Designing a minibinder for an Entamoeba protein kinase

A site that mixes exposed hydrophobic side chains with charged groups and loops poses a chemical problem: a binder must shield the nonpolar surface from water without stranding the polar groups beside it. The target here, a putative serine/threonine protein kinase from Entamoeba invadens, presents such a site.

Target sequence: MLLTNMTFTKGIGTPVYMAPEILKQDKYKKPADVYSFAITMFECFGWQKAYSGMEFNFSWKIAEFVIFGHRLDNNRNIHHKIYMIIQKCCIQKPNDRTDIENVIKELQDVSI

Starting binder, with 66 residues in three helices: QSEEEREFRRFDRVLSDAATELLRELRRSGPTISVTTFRKELLKRAAERSDSSPVARALEEALERQ

Co-folded model of the target and the binder:
């Protein structure tokens, strides 16, 4: 079961929500959904679209950034505990990422 | 804490609760959905919680107009 938009309409997909292994055209598995969720949280809690700077003016630049292991900084003052959850969801190695069960638990435990 | 910090925390809690609820539903029996659909549903649920409708609408507009 896929959590996020995994219907890749030919020529329409954006790399913004794609995990590094998907950008490298590896087989799609559940940890890629967790990554897509991380970017969604980053945008909603940060009140800004991901990769909005001039350095990301082309889709291939976003893909390169992510494939090489780089990640967006907390430049929108996202609550620290929320940003920590985001970081666990977008770890480079799919098997090292947290899972949805832990995300649910940690979201409930955020002391706000 | 300042009022600004307190207000920011309230909406963060609204978003967190909405996300928790939505993730639980999708995990169990939910259909495959797009990121766009997930975000719209998340913000809809946030808007329905307490008096957060204006803030949730403002967030949606901020992300769409980007």
């Amino acid at each position: 079961m896929l959590l996020t938009n995994m219907t890749f309409t030919k020529g329409i997909g954006t790399p913004v929500y794609m995990a590094p292994e998907i950008l490298k055209q590896d087989k799609y598995k559940k940890p890629a959904d967790v990554y897509s969720f991380a970017i969604t949280m980053f945008e909603c809690f940060g009140w800004q679209k991901a990769y909005s700077g001039m350095e990301f003016n082309f889709s291939w630049k976003i893909a390169e950034f992510v494939i090489f292991g780089h990640r967006l900084d907390n430049n929108r003052n996202i609550h620290h505990k929320i940003y920590m959850i985001i970081q666990k969801c977008c770890i480079q190695k799919p098997n090292d990422r947290t899972d949805i069960e832990n995300v649910i638990k940690e979201l409930q435990d955020v002391s706000i | 804490q300042s009022e600004e910090e307190r207000e920011f925390r309230r909406f963060d809690r609204v978003l967190s609760d909405a996300a928790t609820e939505l993730l639980r539903e999708l995990r169990r029996s939910g259909p495959t959905i797009s990121v766009t659909t997930f975000r719209k549903e998340l913000l809809k649920r946030a808007a329905e919680r307490s008096d957060s409708s204006p803030v949730a609408r403002a967030l949606e507009e901020a992300l769409e107009r980007q």

The binder's first helix runs from target W47 and F45 to target I104 and E101. Its second meets target Y17, F37 and E43, and its third covers target C44 and W47. All structures and binding changes described here are computed, and none is confirmed by measurement. Each design is made from the best so far, called the baseline.

Carrying F11R, D12R and L59F, the binder is predicted to bind far less well than the starting baseline. In the first helix, R11 still lies against target W47, while R12 keeps target F45 and trades target I112 for H79. In the third, F59 loses target C44. Two new positive charges near aromatic surface may be costly, but the effects cannot be separated, and none of the mutations is kept.

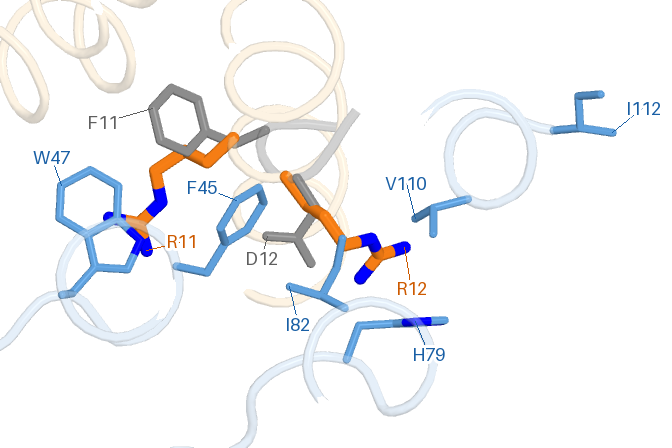
D12R and F11R near target F45, W47 and H79, with old side chains gray, new ones orange and target residues blue. Each close-up shows one of several predicted models, with close polar atoms joined by dashes; the description keeps to bonds found in a majority of the models.

The combination F8S, R9L and I33Y seems to hurt predicted binding severely. In the first helix, position 8 has no lasting target contact either way, and L9 meets target I112 as arginine did. Binder loop residue 33 shifts its backbone hydrogen bonding from target N5 to M6 and T7. These contacts do not explain the loss, and the baseline stands.

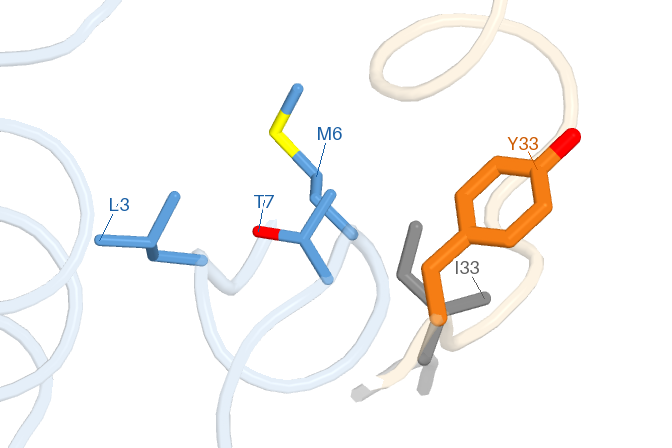
I33Y beside target L3, M6 and T7.

If S16L goes ahead, the baseline is expected to be outperformed. The small, polar serine in the first helix only grazes a hydrophobic patch, whereas leucine settles against target F45, I82, V110 and I112. Burying this nonpolar surface probably explains the gain, and S16L is carried forward.

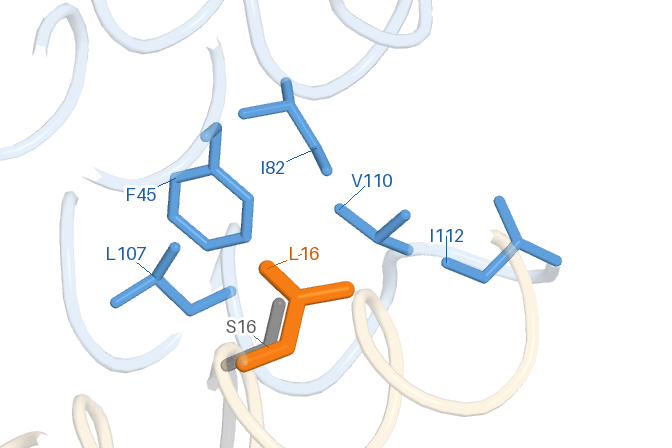
S16L among target F45, I82, L107, V110 and I112.

With D12Q, the binder is essentially unchanged in predicted binding. Position 12 leaves target I112 for F45 and I78 and hydrogen bonds to the backbone of target H79, while binder R24 loses its hydrogen bond to target Q108. The negative charge appears dispensable, but the baseline retains aspartate.

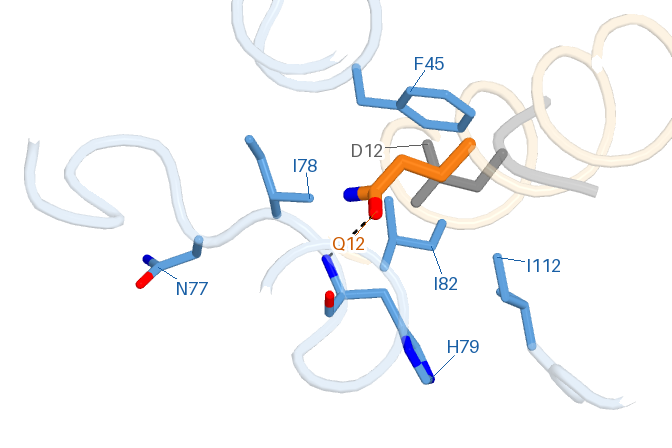
D12Q with target F45, I78, H79 and I112.

Together, G30A, R39P and A58L seem to hurt modelled binding and are discarded. Binder loop residue 30 loses a faint contact with target N5, and L58 stays on target W47. In the second helix, P39 touches target Y17 and T40 but gives up arginine's salt bridge to target E43, and the binder shifts position. The lost charge pair and proline's tendency to disturb helices are plausible causes, though neither is isolated.

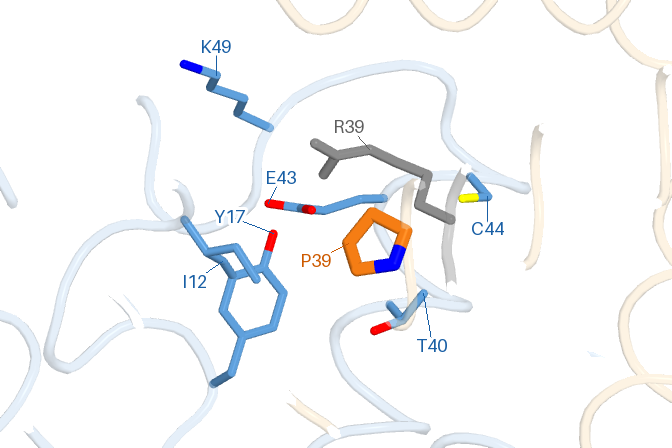
R39P near target Y17, T40, E43 and C44.

If F8L, P31A and M33 in place of I33 (I33M) are adopted, the design is predicted to surpass the baseline. L8 only brushes target W47, where phenylalanine rested against it. In the binder loop, position 31 moves its light contact from target N5 to L2, and position 33 moves its backbone hydrogen bonding from target T7 to L2 and T4. This pairing may suit the target's N-terminal segment better, but no single mutation can be credited. All three join S16L in the baseline.

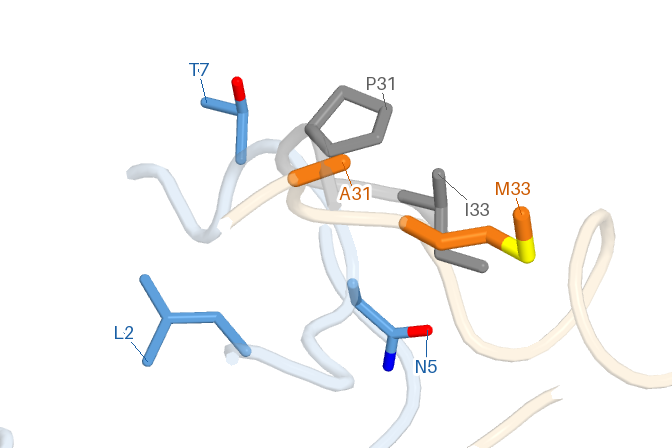
I33M and P31A beside target L2, N5 and T7.

Carrying T20I, S34T and L43F, the binder is impaired in predicted binding. I20 in the first helix adds target L107 to its contact with target Q108, T34 in the loop meets target N5, and F43 in the second helix newly reaches target C44. However, binder D12 and L16 both lose target F45. The new contacts may come at the expense of better ones, and the baseline is retained.

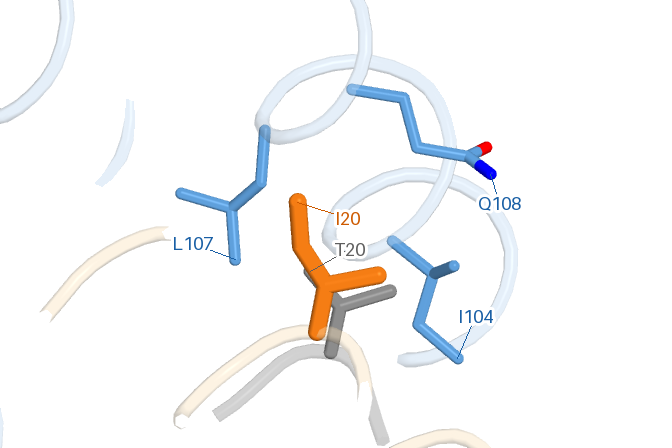
T20I with target I104, L107 and Q108.

A19E seems to hurt computed binding greatly and is dropped. Alanine in the first helix lightly touches target L107, while glutamate presses against target F37, M41 and L107. Contact increases, but a carboxylate among these nonpolar groups probably sheds water without gaining a compensating partner.

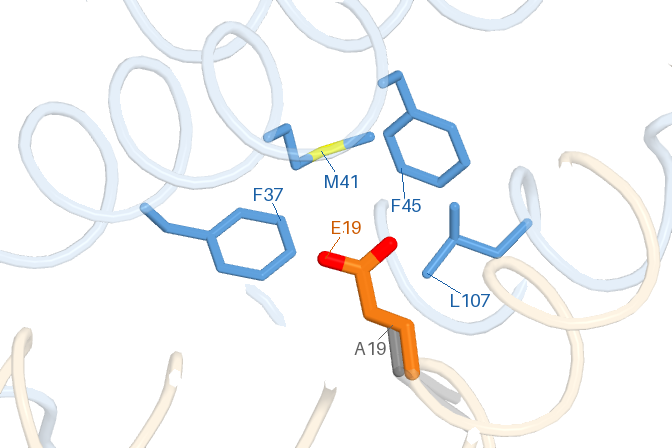
A19E among target F37, M41, F45 and L107.

If Q1S is made, the baseline is expected to be matched. Neither residue at the binder's N terminus holds a target contact, which fits the outcome, and glutamine stays.

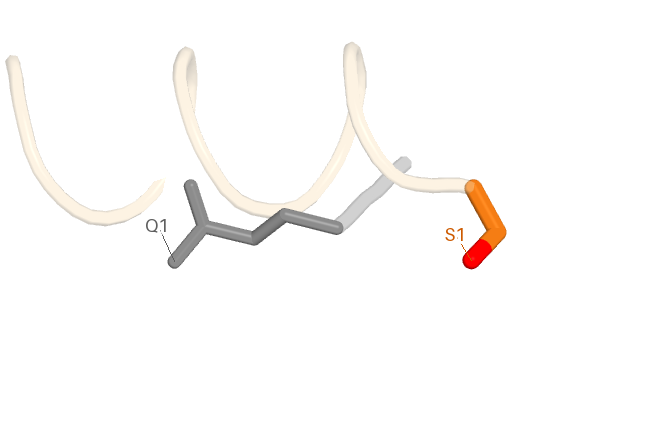
Q1S, with the old binder laid onto the new pose and no target residue close enough to draw.

With F11R, T20I and L43F, the binder is predicted to bind less well than the baseline. R11 keeps target W47, I20 again adds target L107, and F43 reaches target C44 and W47. Binder D12 again loses target F45 and I82. Because both designs containing T20I and L43F share this loss, one or both mutations may unsettle the first helix. Nothing is carried forward.

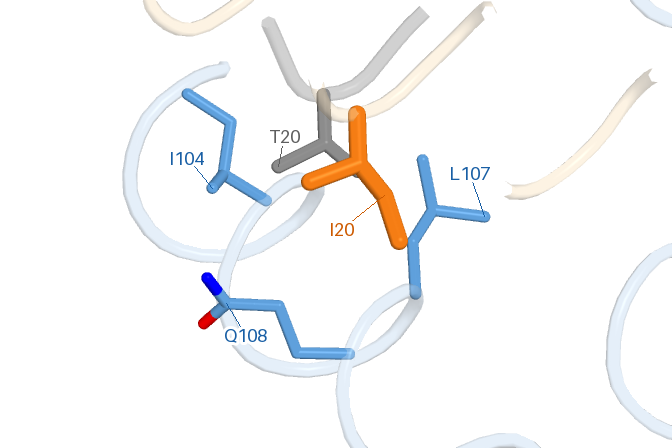
T20I beside target I104, L107 and Q108.

The set D12K, L26Q and R27K, all in the first helix, seems to hurt predicted binding badly and is rejected. K12 leaves target F45 and I82 for I112, and Q26 loses leucine's contact with target M1. K27 preserves the salt bridge to target E101 but loses target I104. Reduced nonpolar coverage at both ends of the helix is a likely cause.

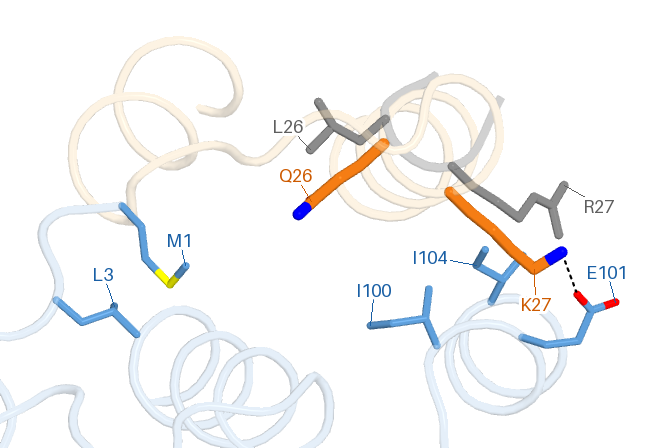
R27K and L26Q near target M1, E101 and I104.

If R24L goes ahead, the design is expected to bind about as well as the baseline. Leucine at this first-helix position keeps target I104 but loses target Q108, including the hydrogen bond. That bond apparently adds little, perhaps because water can replace it. Arginine remains in the baseline.

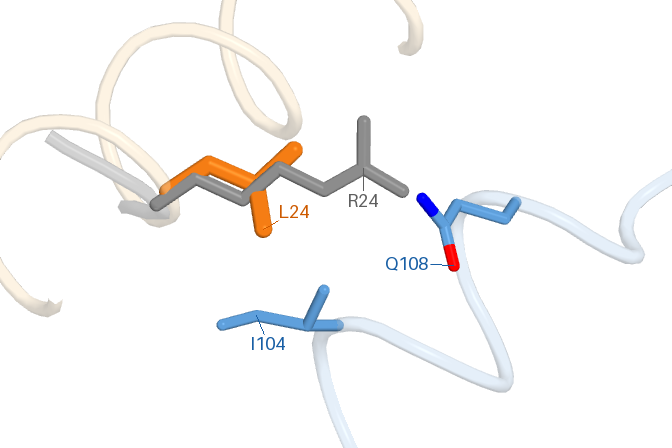
R24L with target I104 and Q108.

Carrying F11R, T32S and L42M, the binder is about unchanged in modelled binding. R11 stays on target W47, S32 in the loop loses target L2, and M42 in the second helix turns a glancing contact into packing against target C44 and F45. Gains and losses may cancel. Arginine at position 11 is thus tolerated in at least this setting, although the set is not kept.

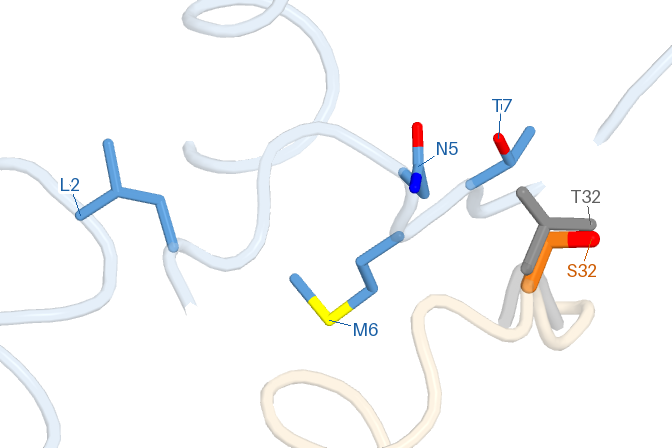
T32S beside target L2, N5, M6 and T7.

L15F seems to hurt predicted binding severely. Both side chains reach from the first helix to target F45, so the contacts do not explain the result. The rigid ring may fit poorly in a space that suits leucine, which is retained.

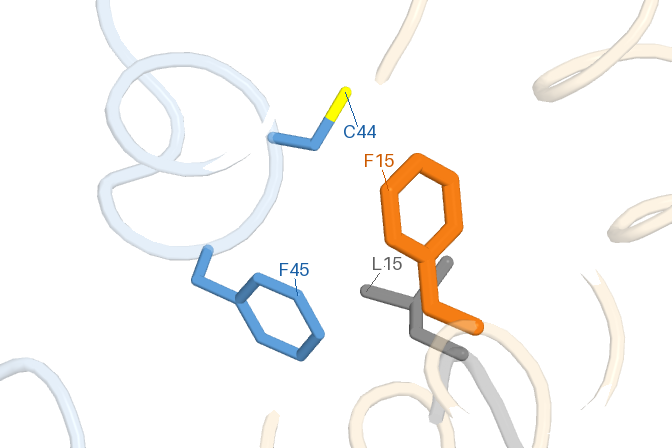
L15F with target C44 and F45.

If L59F, A62W and Q66W are introduced, the baseline is expected to remain the better binder. In the third helix, W62 spreads over target E43, C44 and W47, where alanine only grazed the last of these, but binder F59 and L63 lose target C44. Terminal W66 keeps target Q48 and K49 without the former backbone hydrogen bond. The large rings may displace existing packing, and they are not kept.

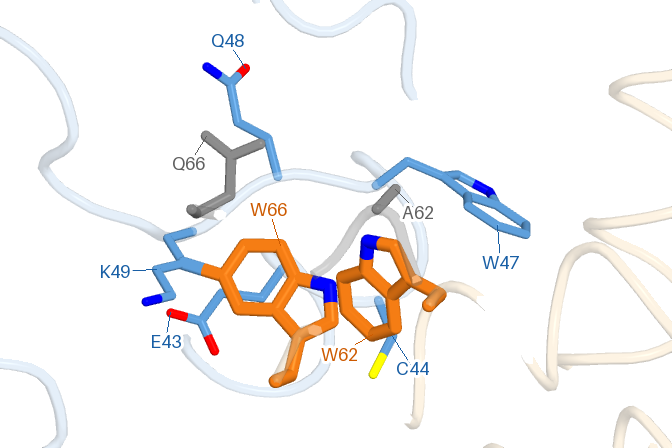
Q66W and A62W near target E43, C44, W47, Q48 and K49, with the old binder laid onto the new pose.

With L59M alone, the binder is impaired in computed binding. Methionine touches target C44 and W47 just as leucine does, leaving the loss unexplained by contacts. Leucine stays, and its compact, branched shape may fit better than either methionine or phenylalanine.

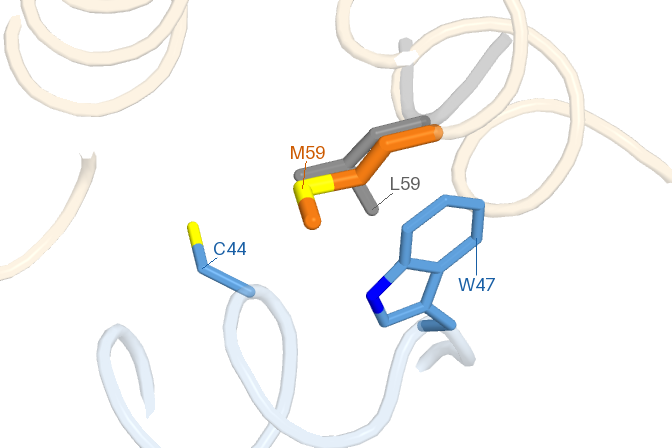
L59M with target C44 and W47.

D12R by itself seems to hurt predicted binding and is not adopted. Arginine keeps target F45 but exchanges target I82 for H79 and I112, while binder L63 loses target W47. Since glutamine is tolerated here and every design with arginine or lysine at this position fares worse, a long, positive side chain is probably unsuitable.

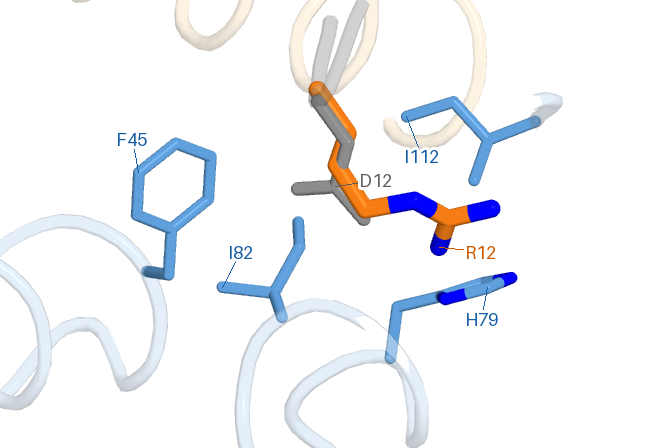
D12R among target F45, H79, I82 and I112.

The best design overall carries F8L, S16L, P31A and I33M, and is predicted to bind better than the start, with a confidently modelled interface.

Final sequence: QSEEERELRRFDRVLLDAATELLRELRRSGATMSVTTFRKELLKRAAERSDSSPVARALEEALERQ

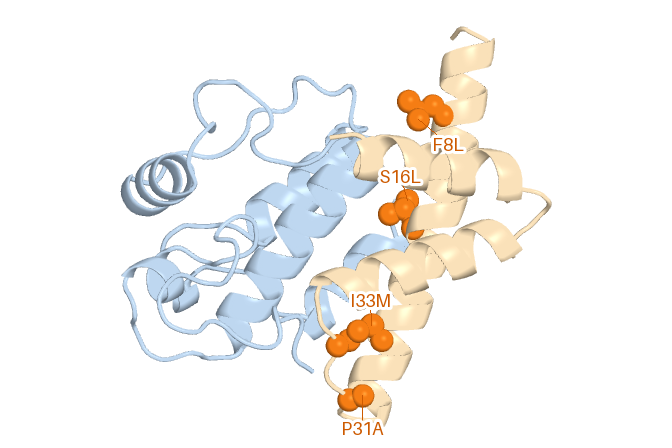
The whole final complex, with the target pale blue, the binder pale orange and side chains that differ from the start as orange spheres.

The predictions favor a binder that covers this target's hydrophobic surface with moderately sized aliphatic side chains: L16 on target F45, I82, V110 and I112, L15 on target F45, and L59 on target C44 and W47. They favor alanine over glutamate at binder position 19, and aspartate or glutamine at position 12. The preferred design also pairs the backbone of M33 with target L2 and T4, and keeps salt bridges from R27 to target E101 and from R39 to target E43, although these features are not tested singly. Binder positions 1 and 24 appear more permissive. The predictions argue against burying a charge at 19, placing a positive one at 12, putting phenylalanine at 15, and adding bulk that gains new contacts by giving up those on target F45 or C44.